# Minibinder design against LSU ribosomal protein L18AE

The target was LSU ribosomal protein L18AE.

Target sequence: MPHPTGPTDPNTEALIKAMKKKKEKFYLNLARHLAKSARSKVPVNVTKIGKFANNEPVAVPGKVLGSGEIKKPVVVYALSFSKSARRKITASGGKCLPLQDVDKKARIMI

Starting binder: MSDEELAREYRRLLEELSERLPEDEEDAEYVVERMRRAGVPAEFEEYIGNPYEDPEGALDVLEYLAEMAEEAARS

Every structure and every effect on binding described here was computed by a predictive model, not measured.

## Round 1: F44M/E56D

F44M/E56D was predicted to bind more tightly than the starting design and became the baseline. In binder helix 3, Met44 lay against target Pro43 as phenylalanine had. In helix 4, Asp56 kept the glutamate's contact with target Ser84 and salt bridge to Arg87, and added a bridge to Lys88. The shorter acid may fit this basic pair better, although the round did not separate the two replacements.

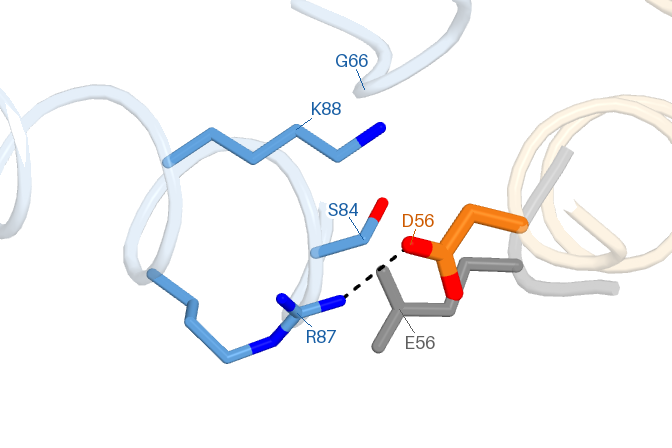
E56D beside target Ser84, Arg87 and Lys88, with the old side chain gray, the new one orange and target residues blue. In every panel, a dashed line is a polar contact in that particular model; the text goes by what most predictions agree on, which may be fewer bonds.

## Round 2: Y47H/A69H

Y47H/A69H was computed to be favorable and was carried forward. His47, in binder helix 3, preserved tyrosine's hydrogen bond to the target's Pro43 backbone and its main-chain bond to Ser67. It also hydrogen-bonded to target Asn45 and reached Val42 and Leu65, suggesting that a compact polar ring suited these loops. Binder position 69 made no lasting contact before or after.

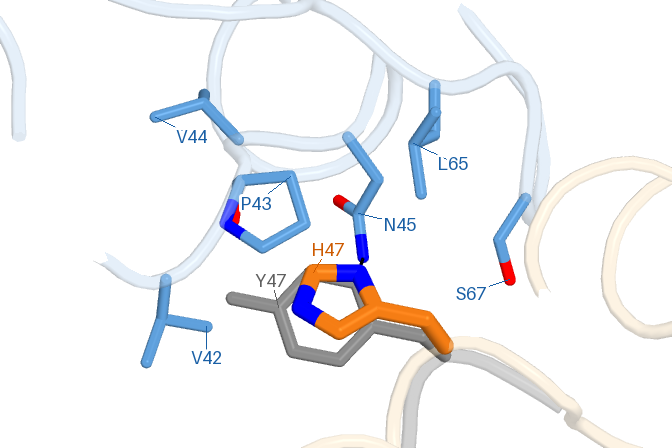
Y47H among target Val42, Pro43, Val44, Asn45, Leu65 and Ser67.

## Round 3: H69V/A72T

With H69V/A72T in helix 4, predicted binding was weaker, and the baseline stood. Binder Val69 stayed clear of the target, Thr72 grazed target Ala38, and binder Tyr64 gained a hydrogen bond to the target's Lys41 backbone. These contacts did not explain the decline, though two β-branched residues may have been unwelcome in a helix.

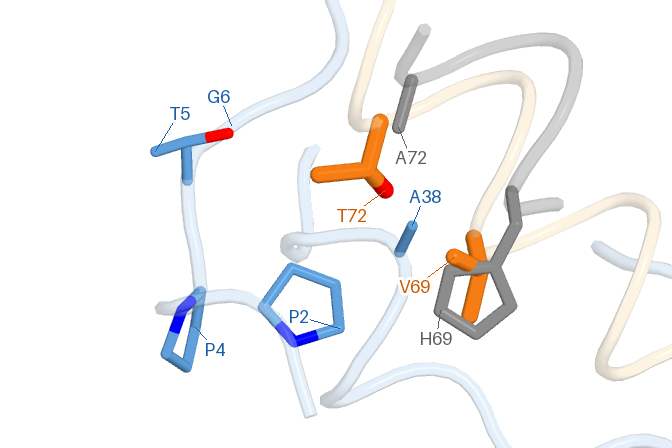
H69V and A72T, with target Pro2, Pro4, Thr5, Gly6 and Ala38.

## Round 4: P41L/E43F

P41L/E43F was computed to be strongly unfavorable and was dropped. Binder Pro41 had occupied a loop without steady target contact, and Glu43 in helix 3 had only brushed target Val42. The variant could not be placed reliably on the target, so its contacts were unknown. Losing proline may have loosened the loop leading into helix 3.

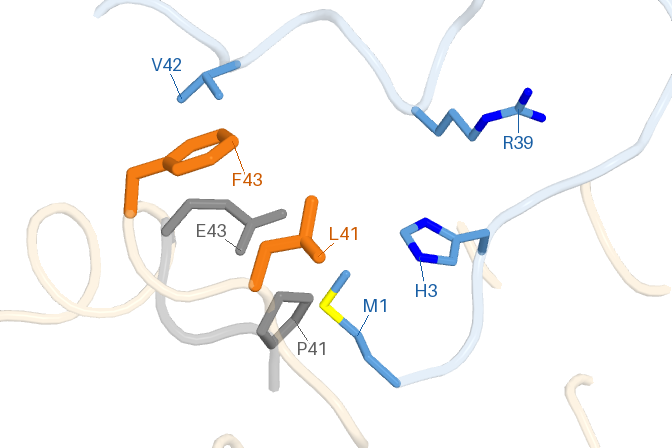
P41L and E43F laid onto the baseline pose, with target Met1, His3, Arg39 and Val42.

## Round 5: D54N/S75N

The D54N/S75N variant was predicted to bind far more weakly and was set aside. Binder loop residue Asp54 had formed a salt bridge with target Lys88 and a hydrogen bond to the Gly68 backbone. Neutral Asn54 scarcely reached that lysine, and binder Asp56 lost its bridge to it too. Although the binder's terminal Asn75 gained contact with target Thr8, the lost charge pairing probably mattered more.

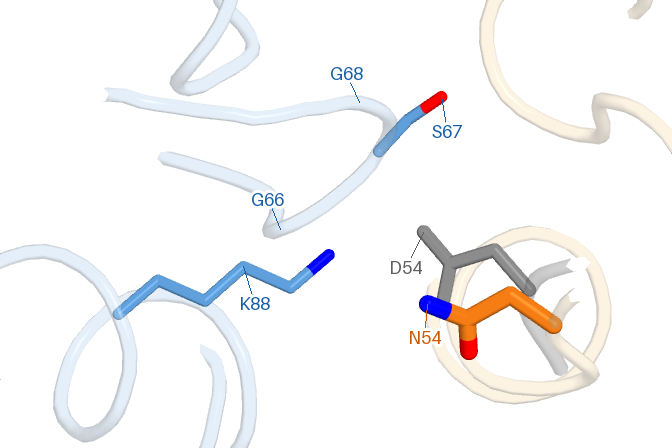
D54N near target Gly66, Ser67, Gly68 and Lys88.

## Round 6: H47A/D56E

Predicted binding fell sharply with H47A/D56E, leaving the baseline unchanged. Binder Ala47 retained only the main-chain hydrogen bond to target Ser67, giving up the ring's packing and the bonds to target Pro43 and Asn45. Binder Glu56 still paired with target Arg87 but no longer with Lys88. Both losses plausibly contributed.

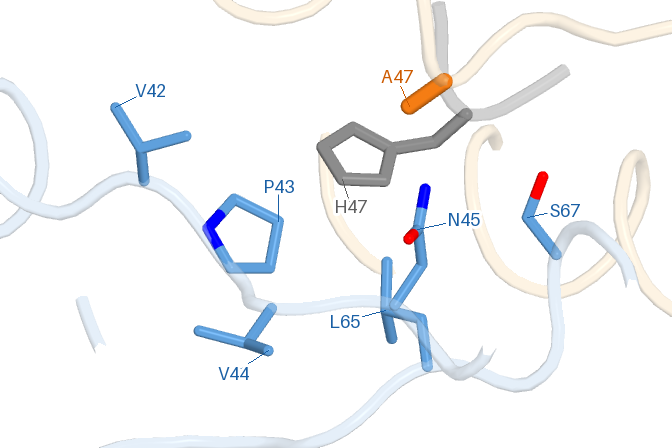
H47A beside target Val42 through Asn45, Leu65 and Ser67.

## Round 7: D56E/M68A

D56E/M68A was computed to be unfavorable and was not kept. Glutamate at binder position 56 again held target Ser84 and Arg87 while letting go of Lys88. Neither methionine nor alanine at binder position 68 made steady contact here, so the longer acid was the likelier cause, in line with round 1.

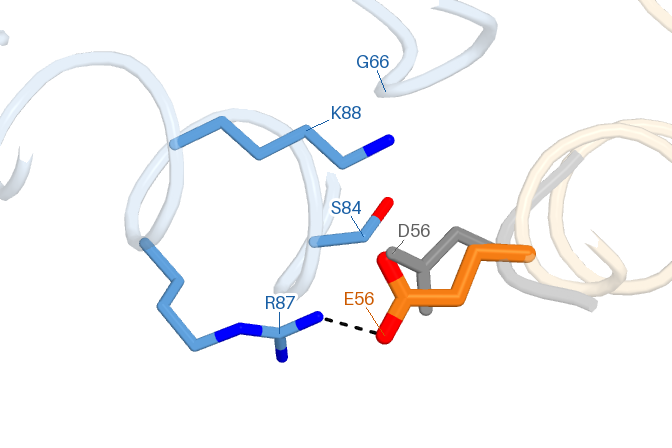
D56E with target Gly66, Ser84, Arg87 and Lys88.

## Round 8: D56T/D60M

Much weaker binding was predicted for D56T/D60M, and it was discarded. In the baseline, binder Asp60 in helix 4 had rested on target Leu65 and hydrogen-bonded to Ser82, Ser84 and the Gly66 backbone. No dependable arrangement emerged for the variant. Methionine is a poor partner for such hydrogen-bond donors, and threonine cannot supply Asp56's salt bridges, so two neighboring polar anchors were probably removed together.

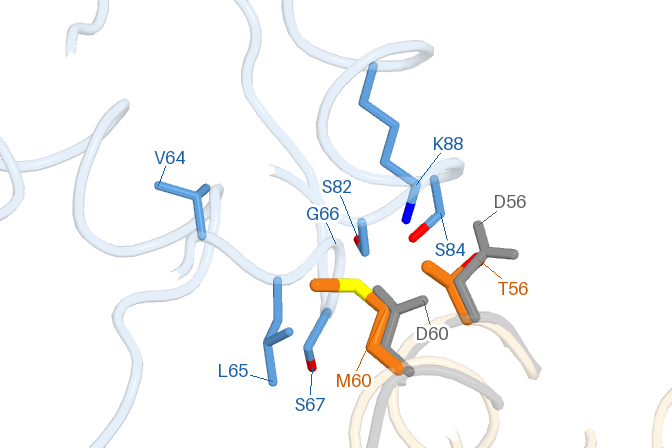
D56T and D60M laid onto the baseline pose, with target Leu65, Gly66, Ser82, Ser84 and Lys88.

## Round 9: P41M/E71L

P41M/E71L came out strongly unfavorable in the computation and was not adopted. Binder Glu71, late in helix 4, had made only glancing contact with target Asp9, and the variant's position on the target was uncertain. Both variants lacking binder Pro41 behaved this way, hinting at a structural role, but each carried a second replacement.

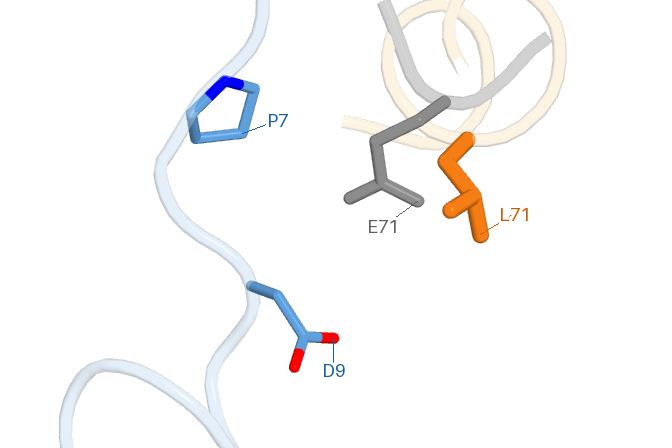
E71L laid onto the baseline pose near target Pro7 and Asp9.

## Round 10: G57S/S75V

G57S/S75V was predicted to bind much more weakly, so the baseline remained. In binder helix 4, Ser57 pressed against target Ser67, which glycine had only skimmed. Binder Asp54 lost its bond to the target's Gly68 backbone, and Asp56 its bridge to target Lys88. Even a small side chain may have crowded this close approach. Binder Val75 made no lasting contact.

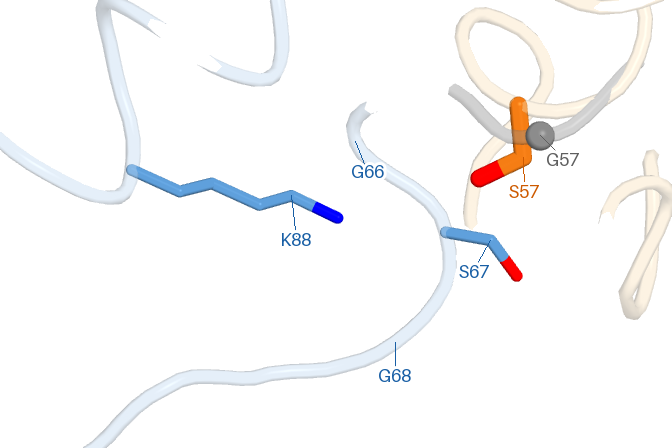
G57S next to target Gly66, Ser67, Gly68 and Lys88.

## Round 11: E67R/H69Q

The computed effect of E67R/H69Q was strongly unfavorable, and neither replacement was retained. Reversing the charge at position 67 in binder helix 4 removed the salt bridge to target Lys63 and may have introduced repulsion. Binder His47 also lost its hydrogen bond to target Asn45, while position 69 stayed off the interface.

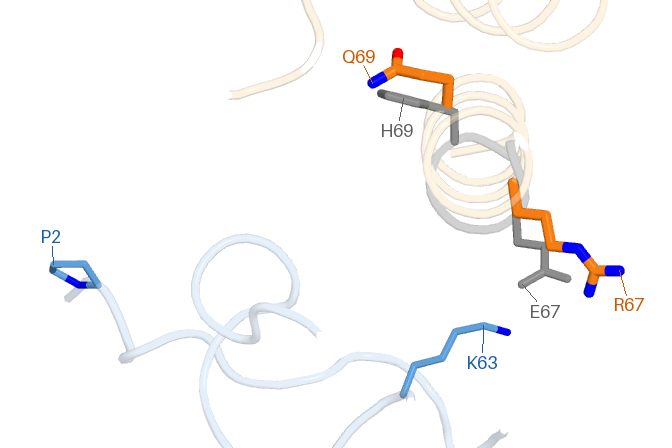
E67R and H69Q, with target Pro2 and Lys63.

## Round 12: E43S/E45D

E43S/E45D, in helix 3, was predicted to bind more tightly and became the baseline. Binder Ser43 gave up a faint contact with target Val42, and position 45 had no steady contact in either form. Farther away, binder Glu71 gained a hydrogen bond to the target's Asp9 backbone. Contacts at the replaced positions did not account for the gain.

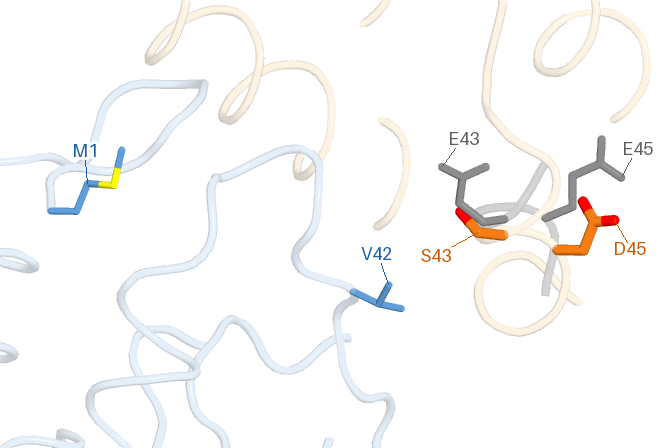
E43S and E45D, with target Met1 and Val42.

## Round 13: G49I/M68R

For G49I/M68R, predicted binding was far weaker, and the pair was dropped. Ile49, in a binder loop, made new contact with target Ser67. Binder His47 lost its main-chain bond to that serine and its contact with target Leu65, and Asp56 lost its bridge to target Lys88, as though the added bulk had wedged the surfaces apart. Binder Met68 had by now settled against target Ala38 and Arg39; arginine traded that packing for a hydrogen bond to the Arg39 backbone.

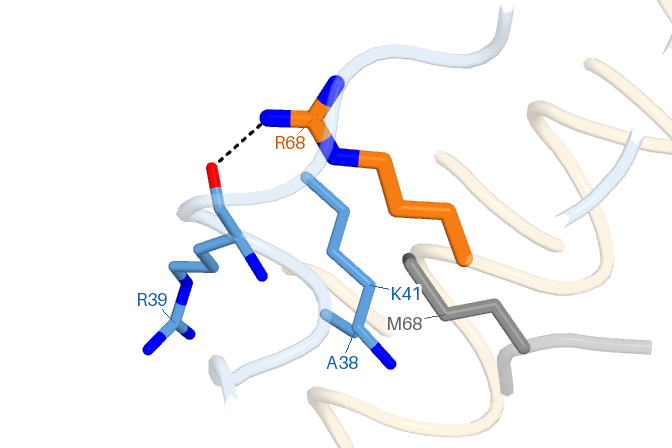
M68R beside target Ala38, Arg39 and Lys41.

## Round 14: D60E/M68L

D60E/M68L was computed to be unfavorable, and the baseline held. Binder Glu60 kept hydrogen bonds to target Gly66, Ser82 and Ser84 but no longer rested on Leu65. Binder Asp54 and Asp56 lost their respective links to target Gly68 and Lys88, perhaps because the longer acid displaced them. Binder Leu68 reached target Ala38 but not Arg39, which may also have cost something.

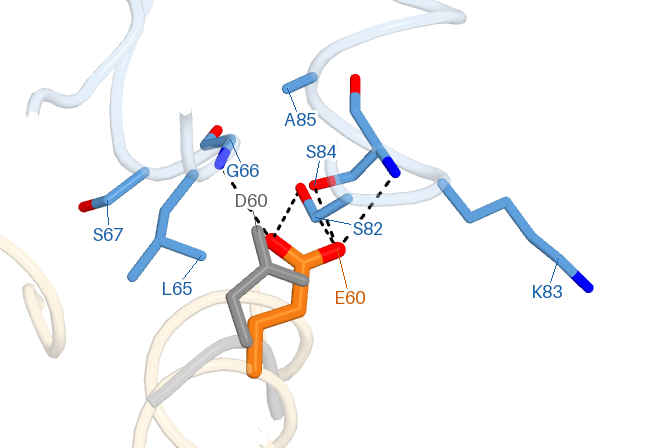
D60E among target Leu65, Gly66, Ser82 and Ser84.

## Round 15: M1P/E53P

Tighter binding was predicted for M1P/E53P, which became the baseline. Neither binder loop position had steady target contact before or after, and binder Asp54 and Glu71 lost their hydrogen bonds to the backbones of target Gly68 and Asp9. The contacts therefore offered no explanation. Pro53 might have stiffened the loop carrying Asp54.

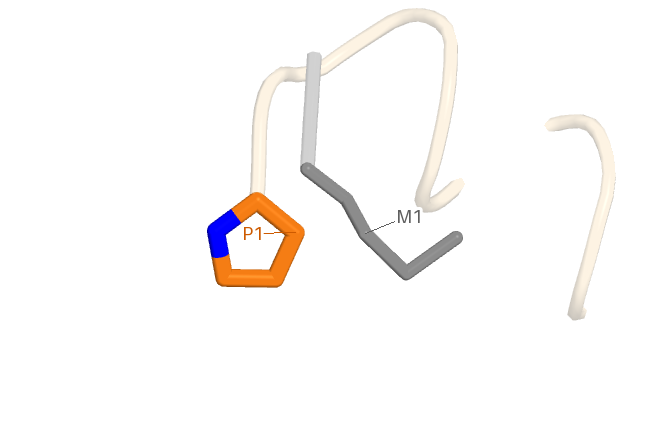
M1P, with no target residue close enough to be drawn.

## Round 16: H47E/Y64E

H47E/Y64E was predicted to bind far more weakly and was not kept. Binder Glu47 touched target Pro43 and Leu65 but lacked histidine's hydrogen bonds to Asn45 and Ser67. In binder helix 4, Tyr64 had covered target Pro43, Lys63 and Leu65, which Glu64 hardly reached. The binder shifted, and its Met68 left target Ala38. Carboxylates were probably poor substitutes for rings on this partly nonpolar surface.

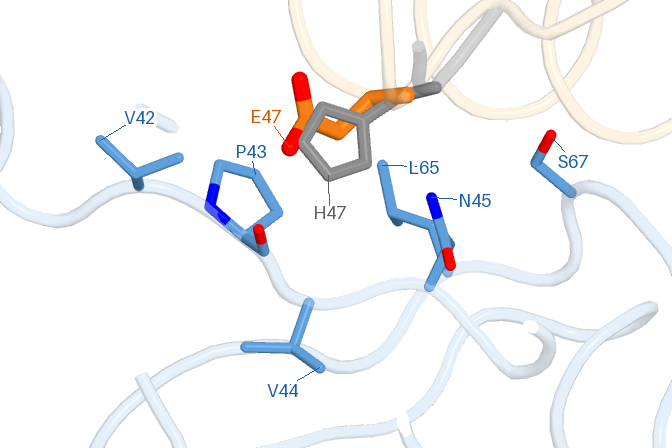
H47E with target Val42 through Asn45, Leu65 and Ser67.

## Final design

The best design came from round 15 and combined M1P/E43S/F44M/E45D/Y47H/E53P/E56D/A69H. It was predicted to bind far more tightly than the starting design, with a confidently modelled interface.

Final sequence: PSDEELAREYRRLLEELSERLPEDEEDAEYVVERMRRAGVPASMDEHIGNPYPDPDGALDVLEYLAEMHEEAARS

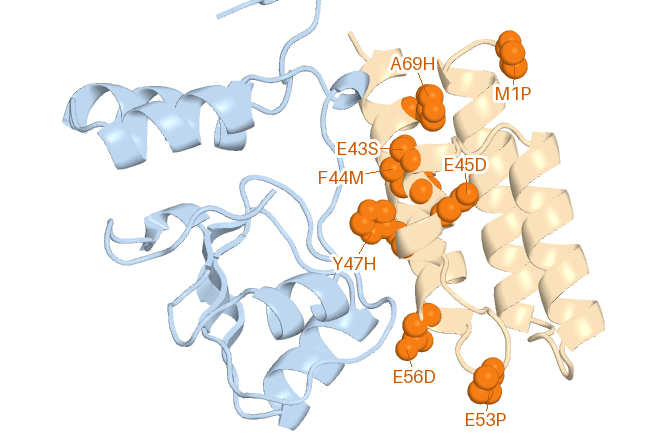
The whole final complex, with the target pale blue, the binder pale orange and side chains that differ from the start as orange spheres.

## What the target wants from a binder

The predictions favored rings and nonpolar side chains around target Pro43: binder Met44, Tyr64, which also covered target Lys63 and Leu65, and His47, which hydrogen-bonded to target Asn45. The binder's main chain at positions 46 and 47 bonded to target Asn45 and Ser67. At the edge, binder Met68 lay on target Ala38, and Glu71 hydrogen-bonded to target Thr8.

They also favored well-placed acids on the binder: Asp54 for target Lys88, Asp56 for target Arg87 and Lys88, Asp60 for target Gly66, Ser82 and Ser84, and Glu67 for target Lys63. Designs with aspartate at 56 and 60 fared better than those with glutamate.

Because replacements came in pairs, warnings about single positions remained inferences. The predictions argued against neutralizing or reversing those acids, removing the rings at binder positions 47 and 64, replacing binder Pro41, and adding side chains at binder Gly49 or Gly57, where target Ser67 appeared to leave little room.